A binder for this site on a serine/threonine protein kinase from Myxococcota faced a problem of mixed chemistry. Exposed hydrophobic side chains lay among charged residues and open loop backbone, so covering the greasy parts risked taking water from polar groups without offering them a new partner. All structures and binding outcomes here came from computation, and none from experiment.

Target sequence: MTTAPDKIGPYEVLERISAGGMAEVYKAKLTGADSFERLVAIKRILPHIARDPNFIAMFQAEAKLAVQLQHGNIAQIYQLGRQDDAFYIALEYVEGRDVGALLDLHQKAGKSLPLAQACYIITRCAEGLDYAHNKKSDDGKPLNIIHRDISPPNILISYEGEVKLIDFGLAKATSSSVQTQAGVIKGKLAYMSPEQVRGAPLDARSDVFALGIVFFELLTGRRLFRRDSDIETFESVRQCKVPRPSEVNPAIPAPLEHILLRSLARSLDDRYPSAAALAEALREFVFTHQLRYRGDQLGAWMRQIFRKN

Starting binder sequence: MSKEEEREEERRRFRKLMKHMFKVMLEEVKEKGDDLEKVKQIIKNWRRKFKEIYNEYKMAMLALS

Structure prediction before any mutation:
């Protein structure tokens, strides 16, 4: 285990948040003019990985696309940096918990999320995805940004109720979390679309499917495709046999079940054509069922269930 | 379970998964039979996926070292 450095570029390191096989993540700060302080997260590429020029070229290309994304539901990337022979990304620090922690908390209590919170979280994610999917270069050409790794660890919820997507393709290596030590391949397979497990070309609808997996798990408290073995998980995704959500959680209304099942359609042509279409369906549902929810309510709820002020 | 036992278990899982994926690829190729262009595309897609899974395996083994 290496000791955390005092600084990374202009950023003062406050603590190590996580460590993985390819990168370490730090909480840090930047003090600007007039004593303004900005908390940041620093993702630093481990030195032995940083010496591979093919990996670094790929990493830099992906990061240059992601830095162009500026949206309230996407964690902002502030800069790519280099110090000595280390590469790092400085990005928005989100003080809160990921959806994985949220799911674990509810599963331990034998509960699913309330409908309003689940719909709110997924709608915010779909809005962030739609923004990224439609991002264009300065000369008007599509950037074709697809997340490719929508999963509970990559959705952050702040204690103020912000919902933020992270790691748009940047952490294609193993996510660093205690729960991914063994069975890493199985964990990643469980949040893929049917086309993705076959190595077929992906598009925006692949992210819609992955978000549907998270939505199912929020609404039911159950894993959708994850099984005991890699092969069983692979086949579960490939076959795309989705249990009827209302049979797992009878509180799920039929219109919401329809939205969820359409997001999880095996065929691209049967799926929502865009994240925007999914977001619109959810907004209509919550309006007609009096389930509208606000960010400040999500923040208060997050502070309550994780015992924060 | 020791780290070496965990690495051996991960190696076994990887080999089984790769063997299964190869079988699925062969089934897809057989299904498209005479359509040479579709067969080429299927093989290209699966080669991409095999490389991806191999890279994930390498990362898992590094984390267990």
């Amino acid at each position: 285990m290496t000791t955390a450095p005092d600084k990374i570029g202009p950023y003062e390191v406050l603590e190590r948040i996580s460590a993985g096989g390819m990168a370490e993540v730090y909480k840090a700060k930047l003090t600007g003019a007039d004593s303004f302080e900005r908390l940041v997260a620093i993702k630093r590429i481990l030195p032995h990985i940083a010496r591979d020029p093919n990996f670094i070229a790929m990493f830099q290309a992906e990061a240059k696309l992601a830095v162009q994304l500026q949206h309230g539901n996407i964690a902002q990337i502030y800069q790519l940096g280099r110090q000595d022979d280390a590469f790092y990304i400085a990005l928005e620090y989100v003080e809160g918990r990921d959806v994985g922690a949220l799911l674990d908390l509810h599963q331990k209590a034998g509960k699913s999320l309330p409908l309003a919170q689940a719909c709110y979280i997924i709608t915010r994610c779909a809005e962030g995805l739609d923004y990224a999917h439609n991002k264009k270069s300065d000369d008007g050409k599509p950037l074709n940004i697809i997340h490719r790794d929508i999963s509970p660890p990559n959705i952050l919820i702040s204690y103020e109720g912000e919902v933020k997507l992270i790691d748009f393709g940047l952490a294609k290596a193993t996510s660093s979390s205690v729960q991914t030590q063994a069975g890493v391949i199985k964990g990643k397979l469980a949040y893929m679309s049917p086309e993705q497990v076959r190595g077929a070309p992906l598009d925006a609808r692949s992210d819609v499917f992955a978000l549907g997996i998270v939505f199912f798990e929020l609404l039911t408290g159950r894993r959708l495709f994850r099984r005991d073995s890699d092969i069983e998980t692979f086949e579960s995704v490939r076959q795309c046999k989705v249990p009827r959500p209302s049979e797992v959680n009878p509180a799920i209304p039929a219109p919401l079940e329809h939205i969820l099942l359409r997001s999880l359609a095996r065929s691209l042509d049967d799926r929502y054509p865009s994240a925007a279409a999914l977001a619109e369906a959810l907004r209509e549902f919550v309006f007609t069922h009096q389930l509208r929810y606000r960010g400040d309510q999500l923040g208060a709820w997050m502070r309550q269930i994780f015992r924060k002020n | 379970m020791s780290k070496e036992e965990e690495r051996e278990e991960e190696r076994r899982r990887f080999r089984k998964l790769m063997k299964h994926m190869f079988k699925v690829m062969l089934e897809e190729v057989k299904e498209k039979g005479d359509d040479l262009e579709k067969v080429k595309q299927i093989i290209k897609n699966w080669r991409r996926k095999f490389k991806e899974i191999y890279n994930e395996y390498k990362m898992a083994m590094l984390a267990l070292s």

The 65-residue minibinder laid helix 1 against target residues Asp230 to Arg238. Helix 2 ran from the target's Gly199 loop, past Lys188, toward Met22.

## Mutant 1: L17K, E28Q, N45Y

Together, L17K, E28Q and N45Y were predicted to weaken binding greatly. Originally, binder Leu17 rested on target Asp230, Ile231 and Phe234, Glu28 paired with target Arg198, and Asn45 lay against the Gly199 loop. The mutant could not be placed reliably, and no single substitution could be blamed.

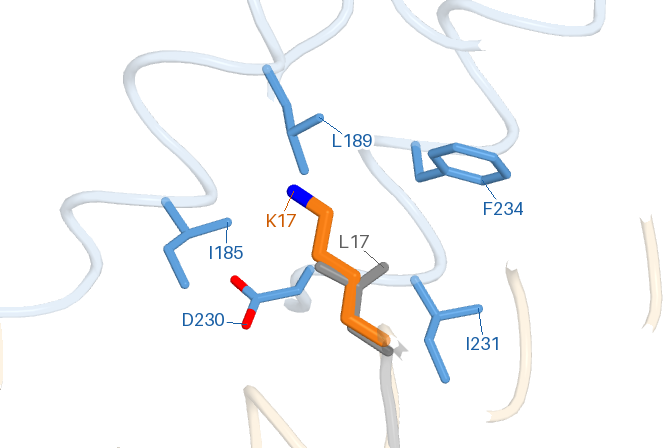
L17K overlaid on the earlier pose, with the old side chain gray, the new one orange, and target residues including Asp230, Ile231 and Phe234 blue. The close-ups each come from a single predicted structure, whose polar contacts are dashed; the discussion ignores those that don't recur across predictions.

## Mutant 2: E28T, N45D, A60V

With E28T, N45D and A60V, computed binding went far below the start. The binder lost the glutamate that paired with target Arg198 and gained a charge where Asn45 had met target Gly199 and Ala200. Its Ala60 had lacked a consistent partner. Without a trustworthy pose, the cause stayed unresolved.

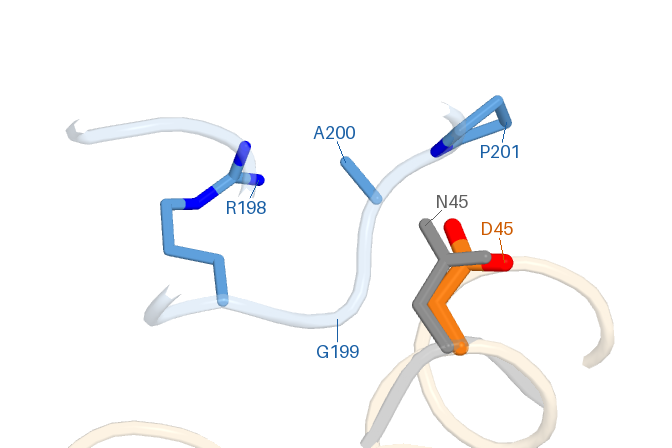
N45D overlaid on the earlier pose, beside target Arg198, Gly199, Ala200 and Pro201.

## Mutant 3: N45Y

N45Y alone was expected to give a much weaker binder than the start. Asn45, on helix 2, had fitted against target Gly199 and Ala200, where the surface is largely backbone. No dependable pose emerged, but a tyrosine ring was plausibly too bulky for so close an approach.

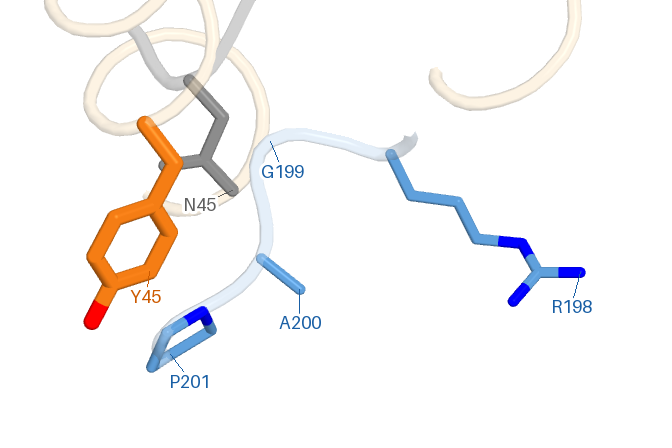
N45Y beside the target's Gly199, Ala200 and Pro201.

## Mutant 4: K58R

K58R was predicted to strengthen binding and was carried forward. Lys58, on helix 2, had no lasting contact, whereas arginine formed a salt bridge with target Asp52. The binder's neighbouring Met59 also gained packing against target Phe55. The benefit may therefore have reflected how this end of the helix settled, and not necessarily the charge pair itself.

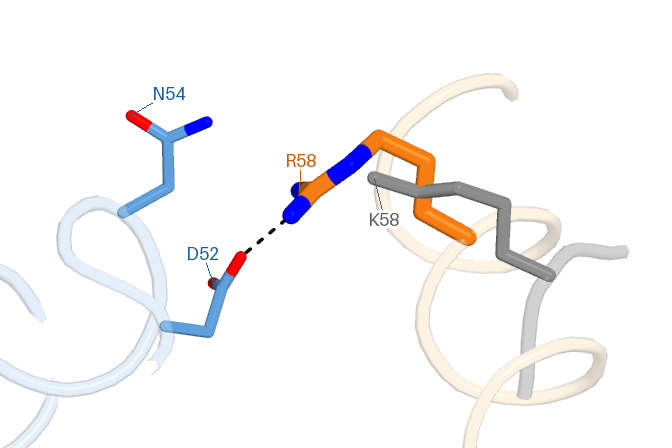
K58R with target Asp52 and Asn54.

## Mutant 5: L17N

Adding L17N made predicted binding far weaker. The binder's leucine had covered target Ile231 and Phe234 beside Asp230, and the mutant found no convincing placement. Asparagine is similar in size but polar, which suggested that this patch needed a hydrophobic partner. The result with Lys17 was consistent with that.

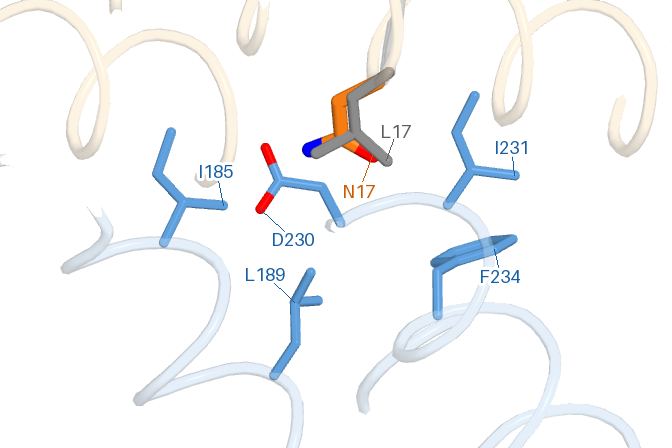
L17N superimposed on the earlier pose, near target Asp230, Ile231 and Phe234.

## Mutant 6: L17E, E28N, L62F

The mutant carrying L17E, E28N and L62F was predicted to bind far worse than the best design so far, and its pose was uncertain. A carboxylate replacing binder Leu17 would probably be costly to bury next to target Asp230. Changing binder Glu28, or enlarging Leu62 where it touched target Ile49, could also have contributed.

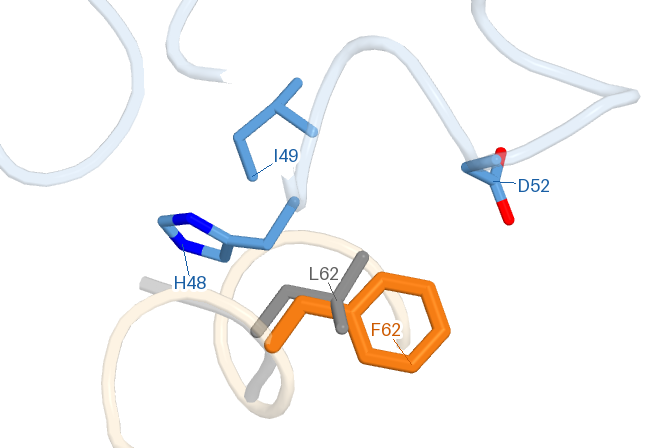
L62F superimposed on the earlier pose, near target His48, Ile49 and Asp52.

## Mutant 7: K49F

With K49F, computed binding went up, and the substitution joined K58R in the best design so far. Lys49, on helix 2, had hydrogen-bonded to the backbone of target Gln196 and touched Val197 and Gly199. Phenylalanine instead nestled among target Met192, Gln196, Val197 and Phe234, and burying that largely nonpolar surface probably outweighed the lost bond.

Other contacts shifted too. Binder Glu52 gained a hydrogen bond to target Gln196, while binder Arg13 lost its salt bridge to target Asp230 but escaped the like charge of Lys186.

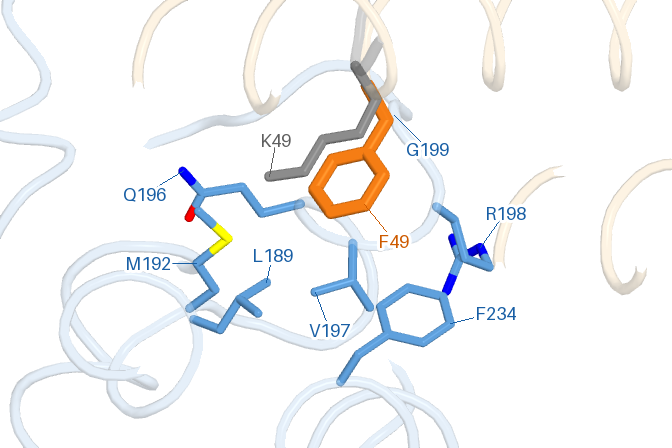
K49F among target Met192, Gln196, Val197 and Phe234.

## Mutant 8: E52Y

E52Y left predicted binding about the same and was not kept. This helix 2 position exchanged its hydrogen bond to target Gln196 for packing against Met192, apparently an even trade.

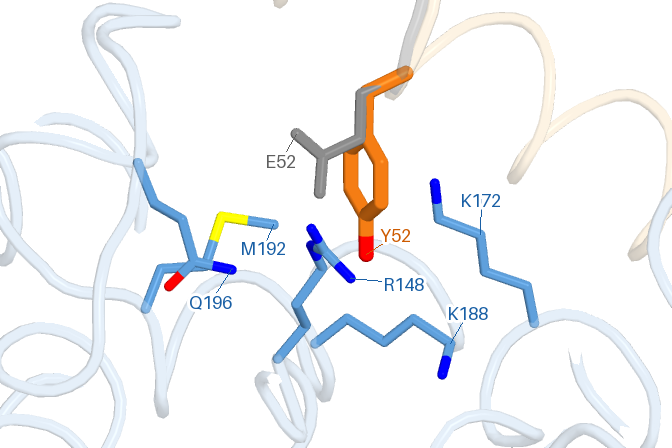
E52Y with target Lys188, Met192 and Gln196.

## Mutant 9: M21L

After M21L, computed binding hardly moved, so methionine stayed. Both side chains reached from helix 1 to target Phe234, although binder Leu17 lost touch with that ring in the mutant. Either hydrophobic residue seemed adequate.

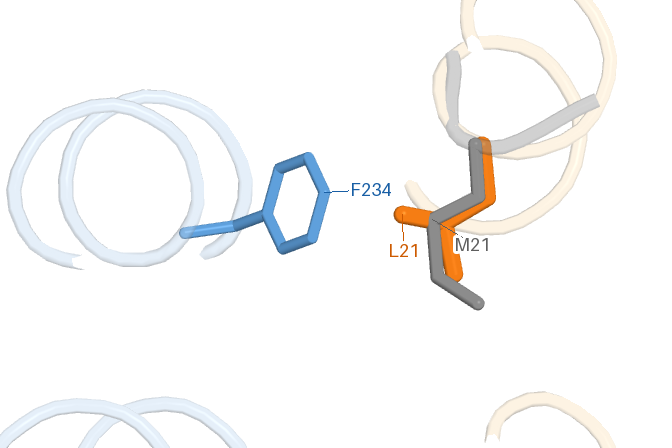
M21L next to target Phe234.

## Mutant 10: F49W

F49W was expected to bind about as well as the best design so far, which retained Phe49. Tryptophan held the same target partners and added Leu189. The hollow apparently accepted either aromatic side chain without rewarding the larger one.

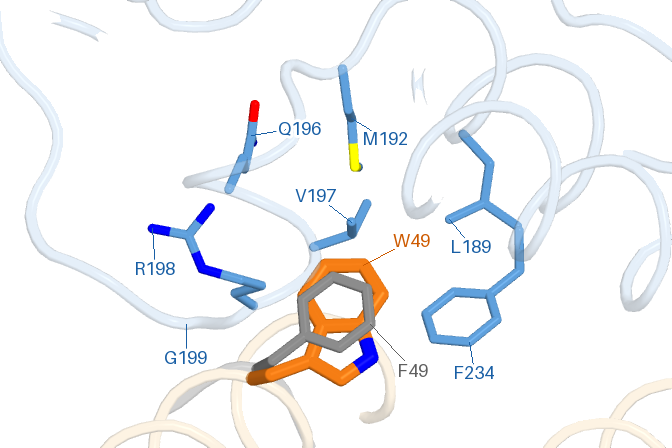
F49W among target Leu189, Met192, Gln196, Val197 and Phe234.

## Mutant 11: R58M

R58M made little difference to predicted binding and was set aside. Methionine gave up the salt bridge to target Asp52 and found no regular partner. That bridge thus looked dispensable in this background, as exposed ion pairs competing with water often are.

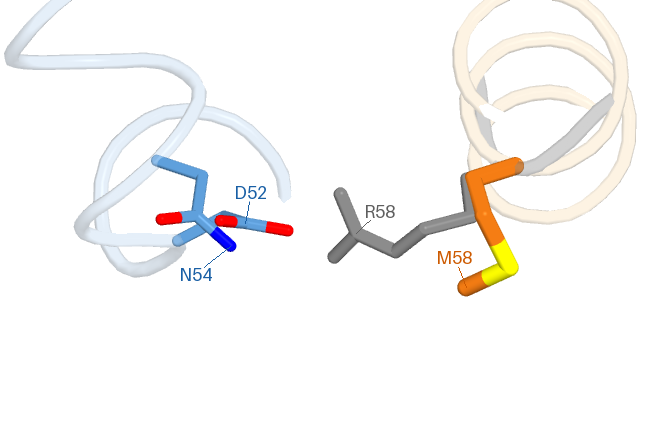
R58M with target Asp52 and Asn54.

## Mutant 12: R13K, R48F, Y57F

Combining R13K, R48F and Y57F was predicted to weaken binding. Binder Arg48 had donated a hydrogen bond to the backbone of target Gly199, which phenylalanine cannot do, and the ring merely grazed that residue. Binder Lys13 sat more loosely on target Asp230 than arginine had, while either ring at 57 only brushed target Ile185. The lost hydrogen bond was a plausible cause, though not isolated.

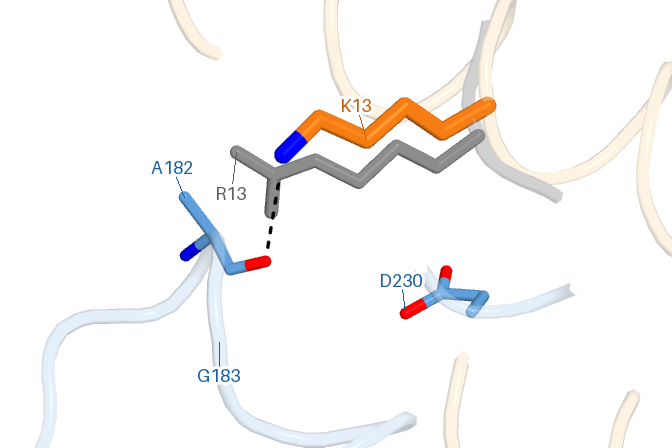
R13K near target Ala182, Gly183 and Asp230.

## Mutant 13: R13K

By itself, R13K left computed binding essentially unchanged and was not adopted. Contact with target Asp230 loosened again, and as in mutant 12, binder Ala60 and Ala63 came away from target Val184 and Met22. That pointed to R48F, Y57F or the combination as the source of the previous decline.

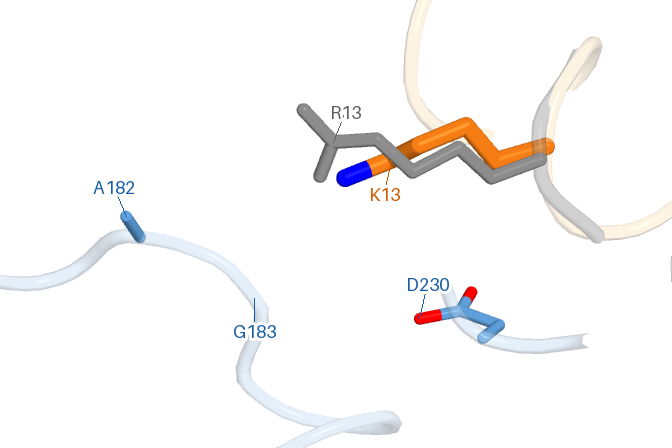
R13K alone, with target Ala182, Gly183 and Asp230.

## Mutant 14: H20N

The H20N mutant was predicted to bind worse. His20, on helix 1, had lain across target Ile231, Phe234 and Glu235, hydrogen-bonding to the glutamate. Asparagine kept only Ile231, and binder Phe49 lost contact with target Met192. The smaller amide probably lacked the ring's reach and flat packing surface.

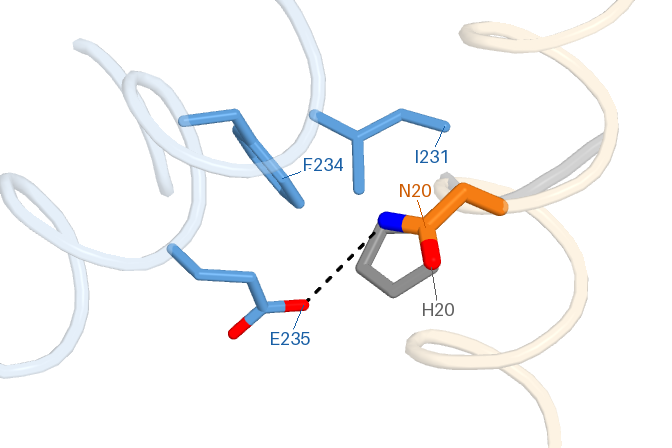
H20N with target Ile231, Phe234 and Glu235.

## Mutant 15: E27D

E27D had no appreciable effect on predicted binding and was dropped. Neither acid at this helix 1 position engaged the target consistently, so shortening it presumably disturbed little.

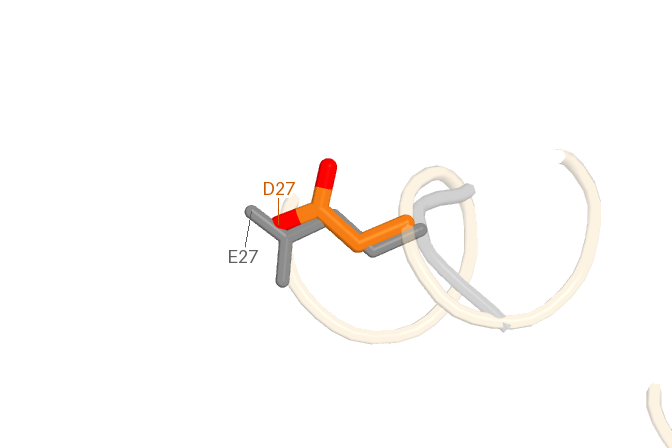
E27D, with no target residue near enough to draw.

## Mutant 16: E6F

With E6F, computed binding stayed about level, and Glu6 remained. Near the start of helix 1, phenylalanine leaned on target Gln181, which glutamate had only skimmed. Such a polar partner probably offered little hydrophobic reward.

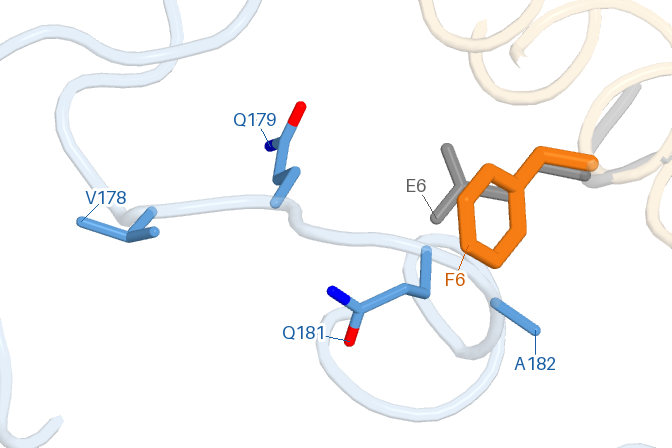
E6F near target Val178, Gln179, Gln181 and Ala182.

## Mutant 17: F14Y, K32A, W46S

F14Y, K32A and W46S together were expected to make a stronger binder, and all were kept. Binder position 14 lost a glancing contact with target Ile185, and position 32 had no stable partner before or after. Trp46, on helix 2, had pressed against target Phe234, whereas serine scarcely reached Arg198. These contacts did not explain the gain, and no substitution could be credited individually.

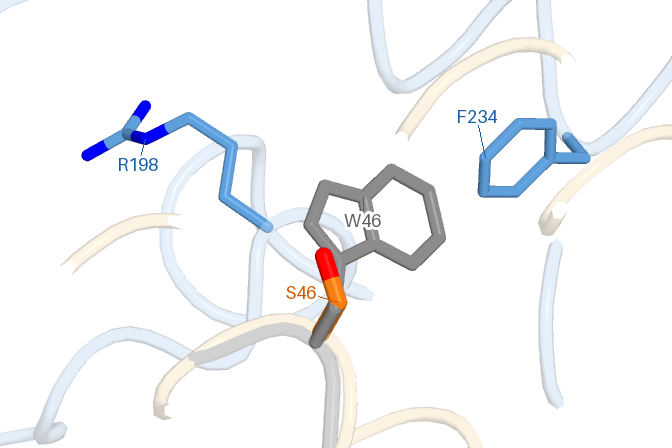
W46S with target Arg198 and Phe234.

## The final design

Mutant 17 was the best overall, carrying F14Y, K32A, W46S, K49F and K58R. Its predicted binding was far stronger than that of the start, and its interface was modelled with confidence.

Final sequence: MSKEEEREEERRRYRKLMKHMFKVMLEEVKEAGDDLEKVKQIIKNSRRFFKEIYNEYRMAMLALS

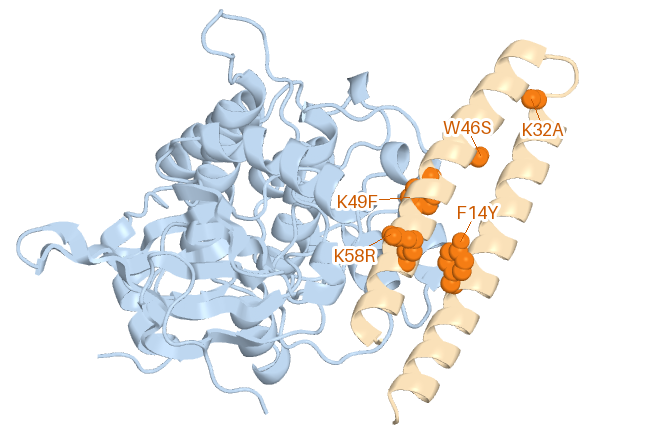
The final complex, with the target pale blue, the binder pale orange, and side chains differing from the start as orange spheres.

## What this target wants

The predictions favored covering target Phe234 and its neighbours from both helices. On helix 1, that meant a hydrophobic Leu17, methionine or leucine at 21, and His20 to combine packing with a hydrogen bond to target Glu235. On helix 2, it meant an aromatic residue at 49, facing target Met192 and Val197.

Around that core, the favored designs kept a compact Asn45 and a hydrogen-bonding Arg48 against the target's Gly199 loop, although Arg48 was never changed alone. Arginine was preferred to lysine at binder position 58, but methionine served about as well as arginine. Binder positions 6, 13, 27 and 52 tolerated the single substitutions tried, and Trp46 was dispensable alongside F14Y and K32A.

The predictions argued against a polar residue at binder position 17, and probably a charged one too, against a bulky ring at 45, and against trading His20 for a small amide.